Substitutions in a nanobody against a bacterial isoleucine patch protein

The target was a bacterial carbonic anhydrase or acetyltransferase of the isoleucine patch superfamily.

Target sequence: MMRYQGKIPRLGEGVFVAPGARVIGAVRIGRDSSVFYNSVVRGDVNEITIGRRTNIQDNCTLHVTSSHRLTVGDGVTVGHNVVLHGCTVGNNVLVGMGAVVLDGVVIEDDSIVAAGSLVPPGKHYPAGSLIMGSPATAVRAVREEEKEQNRSAATHYLTTKENHLAELFSGADLNRGDRRGSG

Starting nanobody, numbered sequentially: QVQLQESGGGLVQAGSSLRLACAATGSSISTLAVGWYRQAPGKQRGMVAIIDAGGKTEYADSVKGRFTISRDNAKNTVYLQMNSLKPEDTATYYCHAFPSTPEELMRNGRGYWGQGTQVTVSS

The predicted pose of the binder on its target:
């Protein structure tokens, strides 16, 4: 974790930050969330807020502009290699791997962004939208069973982050010793 | 790669029927959801009907009871039977094939659109 211009990241209880992840500046992360390997969460020119039980998978970039902060809600799954830039993501959203979500976008609760989607600046998607494509469009409503699958995906990552933390505590990082961030 | 080609559009009078076909080439669409969407001039593209890989269907309220979506996996084709056509059904109709489960959408967001077929319903 890194201080930037007097701002220090604030992490809730049980947050896992993997080796190689960078969390910088004005960042708040809620209880039991996780930031996986080599992801960058950089709250330098504006603030980033991440809710509870949200997982940011490997190689993600979370960033802001001076006019657009980044907000990610509770129980969100952010797949590998995602870019979230200056947007608002509600609760229980699933963002498929490789998606790019740009400034001023609002994705409300219970939505799904399909893998590889490019969501152009300023778009607003109401709760329960299935969003896909490049450029992305809403193609249908998310079904109730799919909203439950989103919840299950996020809950599964609670176990996953605890397993990774346990391995790192036991010295499984063969390159370096105990260099993990906050616990 | 999947390529989709719509056919069956045309100019008809109100009350008539048309059957649209979405024929796929390149790869099978049997594991994909397929939907019909329509766009009138100056309007956004809207969902008309969707059939998933298991045969479950969904319809827009404006077409329930009049339109029927079906699939023939042996012909790699999805159909839209449109009965009791109204002037407000006038639009370009597009088919779209896409993965529809959250597990698949997490890893594969590839969708395929056809080029569209015009349906014009005169009063």
């Amino acid at each position: 974790m890194m201080r930037y211009q007097g701002k220090i990241p604030r992490l809730g209880e049980g947050v896992f930050v993997a080796p190689g992840a960078r969390v910088i500046g004005a960042v708040r992360i809620g209880r039991d969330s996780s930031v996986f390997y080599n992801s960058v969460v950089r709250g330098d020119v504006n603030e980033i807020t991440i809710g509870r039980r949200t997982n940011i998978q490997d190689n993600c970039t979370l960033h802001v502009t001076s006019s657009h902060r980044l907000t990610v809600g509770d129980g969100v799954t952010v797949g590998h290699n995602v870019v979230l830039h200056g947007c608002t993501v509600g609760n229980n959203v699933l963002v498929g791997m490789g998606a790019v979500v740009l400034d001023g976008v609002v994705i409300e609760d219970d939505s799904i962004v399909a893998a590889g989607s490019l969501v152009p600046p300023g778009k607003h998607y109401p709760a329960g939208s299935l969003i896909m494509g490049s450029p992305a469009t809403a193609v249908r409503a998310v079904r109730e069973e799919e909203k439950e699958q989103n919840r299950s995906a996020a809950t599964h990552y609670l176990t996953t982050k605890e397993n990774h933390l346990a391995e790192l505590f036991s010295g499984a990082d063969l390159n370096r010793g105990d260099r993990r961030g906050s616990g | 790669q999947v390529q989709l080609q719509e056919s069956g559009g045309g100019l008809v009078q109100a009350g008539s029927s048309l059957r649209l076909a979405c024929a796929a080439t390149g790869s099978s669409i049997s594991t994909l959801a397929v939907g019909w969407y329509r766009q009138a001039p100056g309007k956004q593209r809207g969902m008309v009907a969707i059939i998933d890989a298991g045969g479950k269907t969904e319809y827009a309220d404006s077409v329930k009871g009049r339109f029927t979506i079906s699939r023939d996996n042996a012909k790699n084709t999805v159909y839209l039977q449109m009965n009791s056509l109204k002037p407000e059904d006038t639009a370009t109709y597009y088919c779209h094939a896409f993965p529809s489960t959250p597990e698949e959408l997490m890893r594969n967001g590839r969708g395929y659109w056809g080029q569209g077929t015009q349906v014009t319903v005169s009063s």

All structures and effects described here were predicted by computer, and none was confirmed by experiment.

Step 1. The substitution G111→D replaced a CDR3 glycine that only grazed target M132. Where it was made, predicted affinity was roughly preserved, and the starting nanobody remained the template, the design on which substitutions were made. The aspartate rested against target M132, apparently tolerated but adding little.

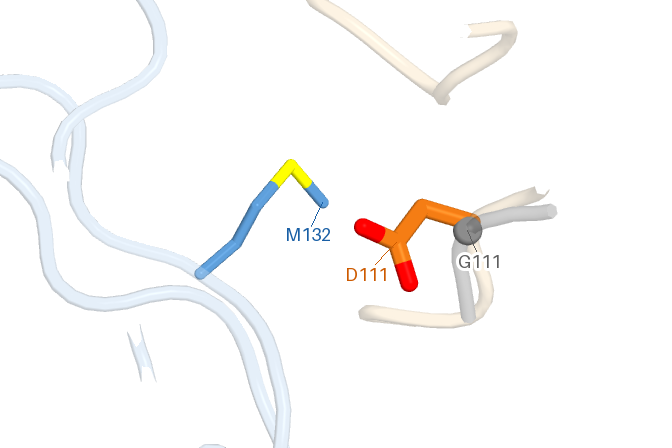
G111→D near target M132, with the old side chain gray, the new one orange and the target blue. Dashes in these pictures mark polar contacts in a single prediction; the description keeps to bonds found in a majority of the models.

Step 2. G111→Y put an aromatic ring on the same glycine beside target M132. The model expected binding to fall sharply, and the template was kept. The tyrosine lay against target M132 and G133, and binder M106 gained contact with target G79. Added contacts do not explain a loss, though the ring may have been too bulky here.

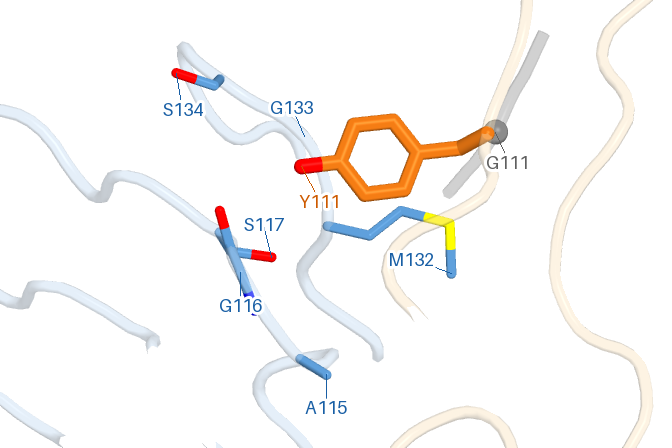
G111→Y among target A115, G116, M132 and G133.

Step 3. S100→Y and R107→M were made together in CDR3, where the serine's backbone hydrogen-bonded to target R140 and the arginine leaned on target M97. Introducing them greatly decreased predicted affinity, and both were dropped. The variant could not be placed reliably on the target, and neither substitution could be singled out as the cause.

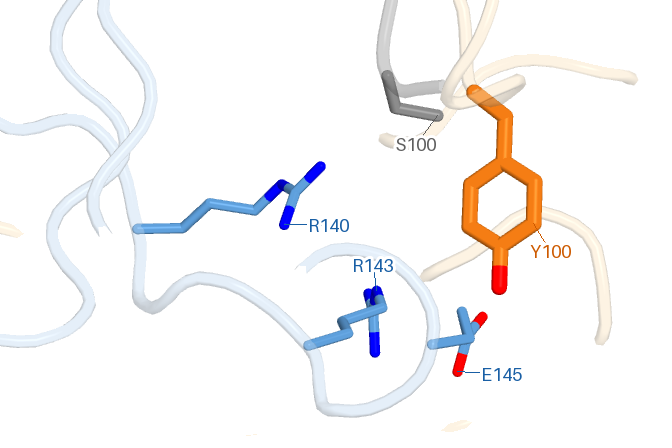
S100→Y near target R140, R143 and E145.

Step 4. R110→S shortened a CDR3 arginine that brushed target M132. The change hurt predicted binding and was discarded. The serine made no lasting target contact, while binder L105 gained target M132 and binder M106 lost target T77. The arginine may have mattered indirectly, by shaping the loop.

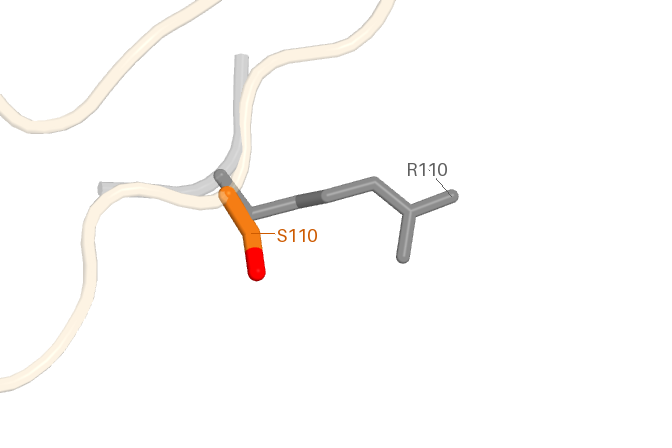
R110→S, with no target residue close enough to draw.

Step 5. S100→D and R107→Y revisited the serine bonded through its backbone to target R140 and the arginine lying on target M97. In silico, affinity improved over the template, and this variant took its place. The aspartate formed salt bridges with target R140 and R143, despite the like charge of target E146 nearby, and the tyrosine kept the contact with M97. Binder H96, P102 and L105 lost touch with target M132, E146 and A114, respectively. Pairing an acid with the arginines was a plausible source of the gain, but neither substitution was tested alone.

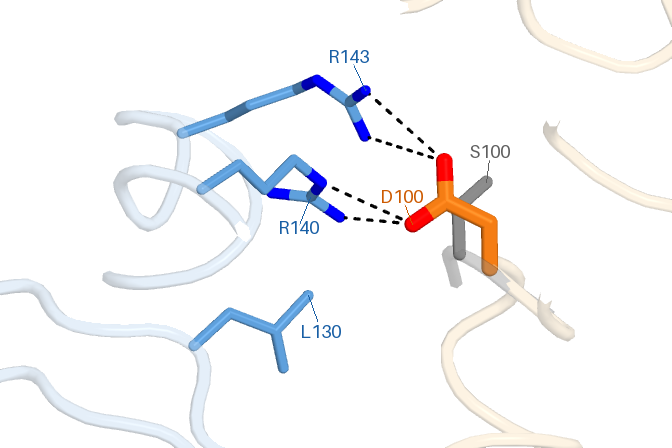
S100→D beside target L130, R140 and R143.

Step 6. Consider L105→D, at a CDR3 leucine that nestled against target I112 and L130 and shared a backbone hydrogen bond with target A115. It badly hurt modelled binding, so the leucine stayed. No dependable bound arrangement emerged. Burying a charge against hydrophobic side chains, with nothing to replace its surrounding water, was probably too costly.

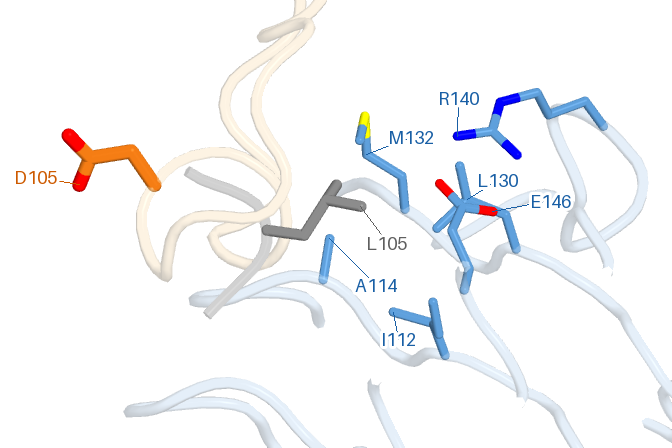
L105→D, laid onto the earlier design's pose, near target I112, A114 and L130.

Step 7. F98→K exchanged a CDR3 ring resting on target M132 for a flexible, charged chain. With this substitution, computed affinity dropped steeply, and the template was unchanged. The model found no convincing way to dock the variant. Aromatic rings pair well with methionine, and lysine was likely a poor replacement on that nonpolar surface.

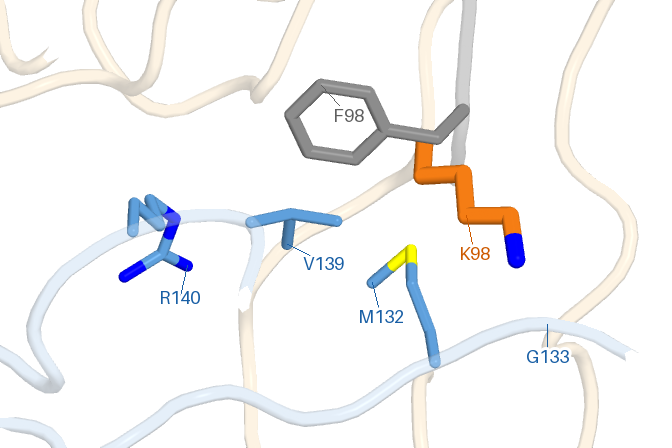
F98→K near target M132, V139 and R140.

Step 8. G109→W enlarged a CDR3 glycine whose backbone hydrogen-bonded to that of target A115. Binding was expected to fall a long way, and the glycine was retained. The variant's position on the target was uncertain. A backbone lying so close to the target may have left little room for a large side chain.

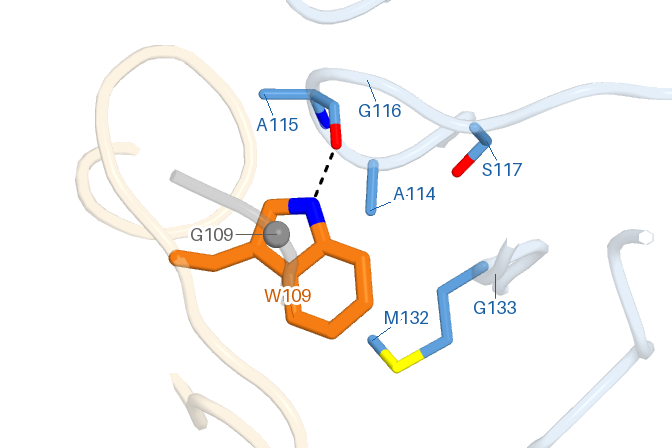
G109→W near target A114, A115, G116 and M132.

Step 9. P102→Y replaced a CDR3 proline that touched target Q149. Introducing it increased predicted affinity, and the variant became the template. The tyrosine reached target L94 and I112 and lay along the helix bearing E146, Q149 and N150. It also hydrogen-bonded to the backbones of target Q149 and N150 and to the N150 side chain. It appeared to suit this mixed site by offering both a nonpolar ring and a polar tip.

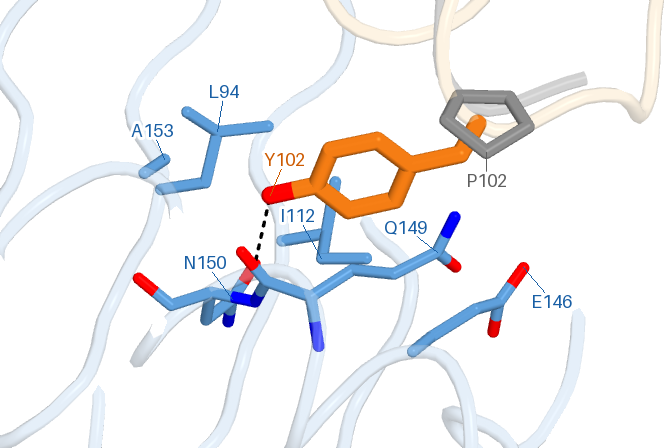
P102→Y among target L94, I112, E146, Q149 and N150.

Step 10. H96→W enlarged a histidine at the base of CDR3, which in this template again contacted target M132. The change severely hurt predicted binding and was not kept. The tryptophan covered target M132, G133 and V139, while binder framework residue Y37 stopped packing against V139. Binder I50 picked up that valine, and binder D52 gained a salt bridge with target R143. The larger ring may have disturbed a better fit around binder Y37.

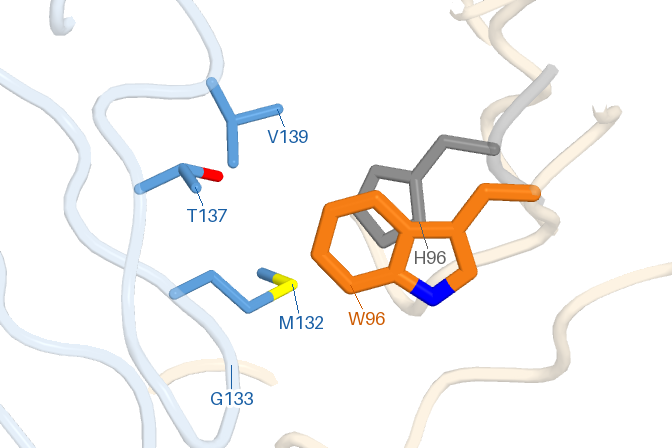
H96→W near target M132, G133, T137 and V139.

Step 11. L105→S and Y107→R altered the leucine seated on target I112 and L130 and the tyrosine on target M97. In silico, affinity declined far below that of the template, which was retained. The serine held the backbone bond to target A115 but lost the hydrophobic contacts, and the arginine merely skimmed A115. Binder D100 lost its bridge to target R140, and binder Y102 lost target L94 and its bond to the Q149 backbone, although binder M106 gained target I112. Losing the leucine was a likely contributor, as in step 6, but the arginine could have shared the blame.

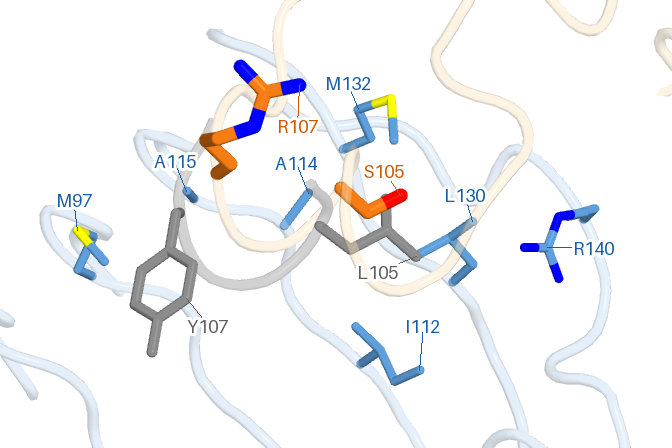
L105→S and Y107→R near target M97, I112, A115 and L130.

Step 12. Now take Y102→F with G109→W. The tyrosine had packed on target L94 and I112 and bonded to the helix at Q149 and N150, while the glycine by now only brushed target A114, A115 and M132. The pair greatly weakened modelled binding and was set aside. The phenylalanine kept most of the packing but none of the hydrogen bonds, and the tryptophan pressed against the glycine's former neighbours. Since G109→W had been damaging alone, this step could not establish what the hydroxyl was worth.

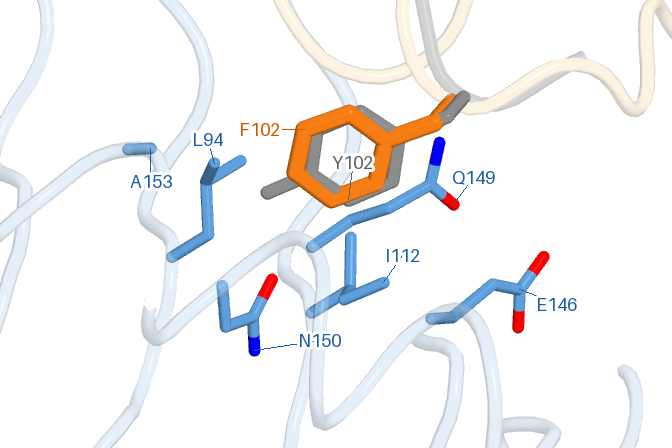
Y102→F among target L94, I112, Q149 and N150.

Step 13. H96→R and Y107→L replaced the rings lying on target M132 and M97, respectively. Where both were made, predicted affinity fell heavily, and the template stood. The arginine traded M132 for a hydrogen bond to target T137, and the leucine only grazed target A115. Binder D52 gained a salt bridge with target R143, but binder Y37, Y102 and L105 lost packing with target V139, L94 and I112, respectively. New polar contacts apparently did not repay the lost hydrophobic ones.

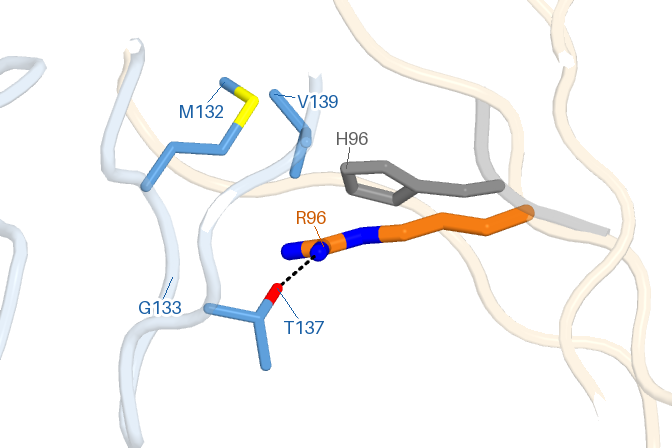
H96→R near target M132, T137 and V139.

Step 14. T101→S trimmed a methyl group from a CDR3 threonine with no stable target contact. The model expected binding to hold about level, and the template kept its threonine. The serine did not engage the target either, which probably explained the indifference.

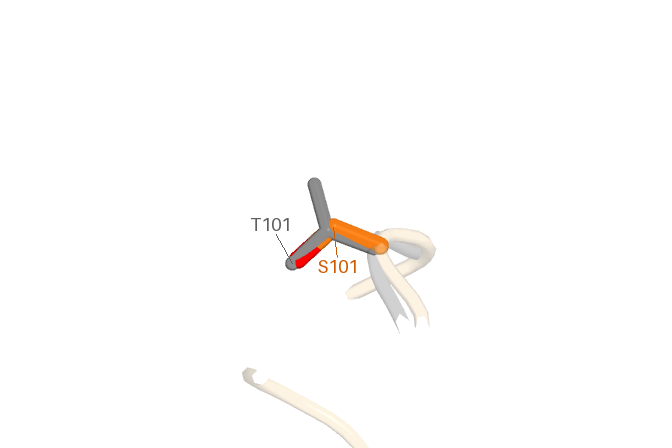
T101→S, with no target residue near enough to show.

Step 15. G109→I and R110→L changed the glycine skimming target A114, A115 and M132 and an arginine that had no persistent target contact. Introducing them greatly decreased computed affinity, and neither was carried forward. The isoleucine met target A115 and G116, while the leucine found no steady partner. Crowding at binder position 109 or an altered loop shape could have been responsible, as substitutions at each position had already fared poorly alone.

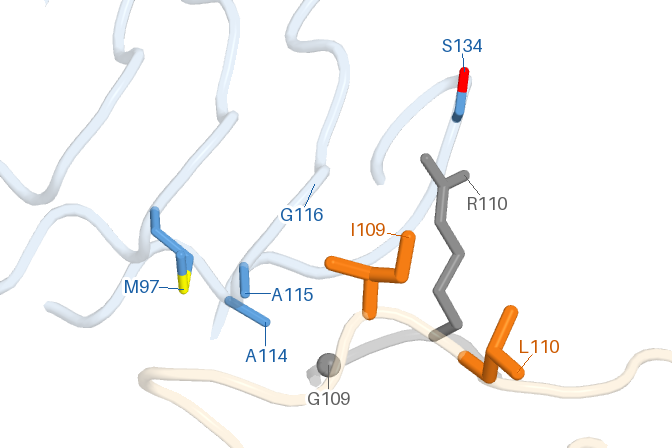
G109→I and R110→L near target A114, A115 and G116.

The best design was the template from step 9, carrying S100→D, P102→Y and R107→Y. It was predicted to bind far better than the starting nanobody, with a confidently modelled interface.

Final sequence: QVQLQESGGGLVQAGSSLRLACAATGSSISTLAVGWYRQAPGKQRGMVAIIDAGGKTEYADSVKGRFTISRDNAKNTVYLQMNSLKPEDTATYYCHAFPDTYEELMYNGRGYWGQGTQVTVSS

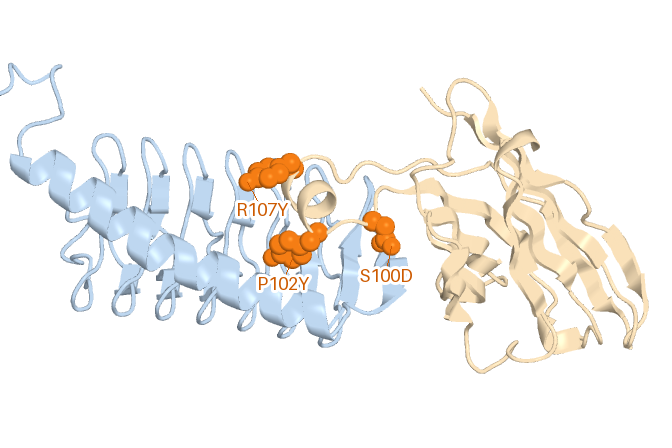
The final complex, with the target pale blue, the binder pale orange and the side chains changed from the start as orange spheres.

Against this target, the predictions favored an interface carried mainly by CDR3. They favored tyrosine at binder position 102, spanning target L94, I112 and the helix at Q149 and N150. They also favored an acid at 100, facing target R140 and R143, together with tyrosine at 107 on target M97, though these were supported only as a pair. The retained contacts included a hydrophobic leucine at 105 on target I112 and L130, an aromatic ring at 98 on target M132 and V139, and a compact histidine at 96 on M132. Binder Y37, I50 and M106 also made contact but were never varied.

The predictions argued against aspartate at binder position 105, lysine at 98, larger side chains at 96 and 109, a bulky ring at 111, and giving up R110. Extra contacts alone were no guarantee: added bulk was favored at 102, where there seemed to be room, and disfavored around target M132 and A115.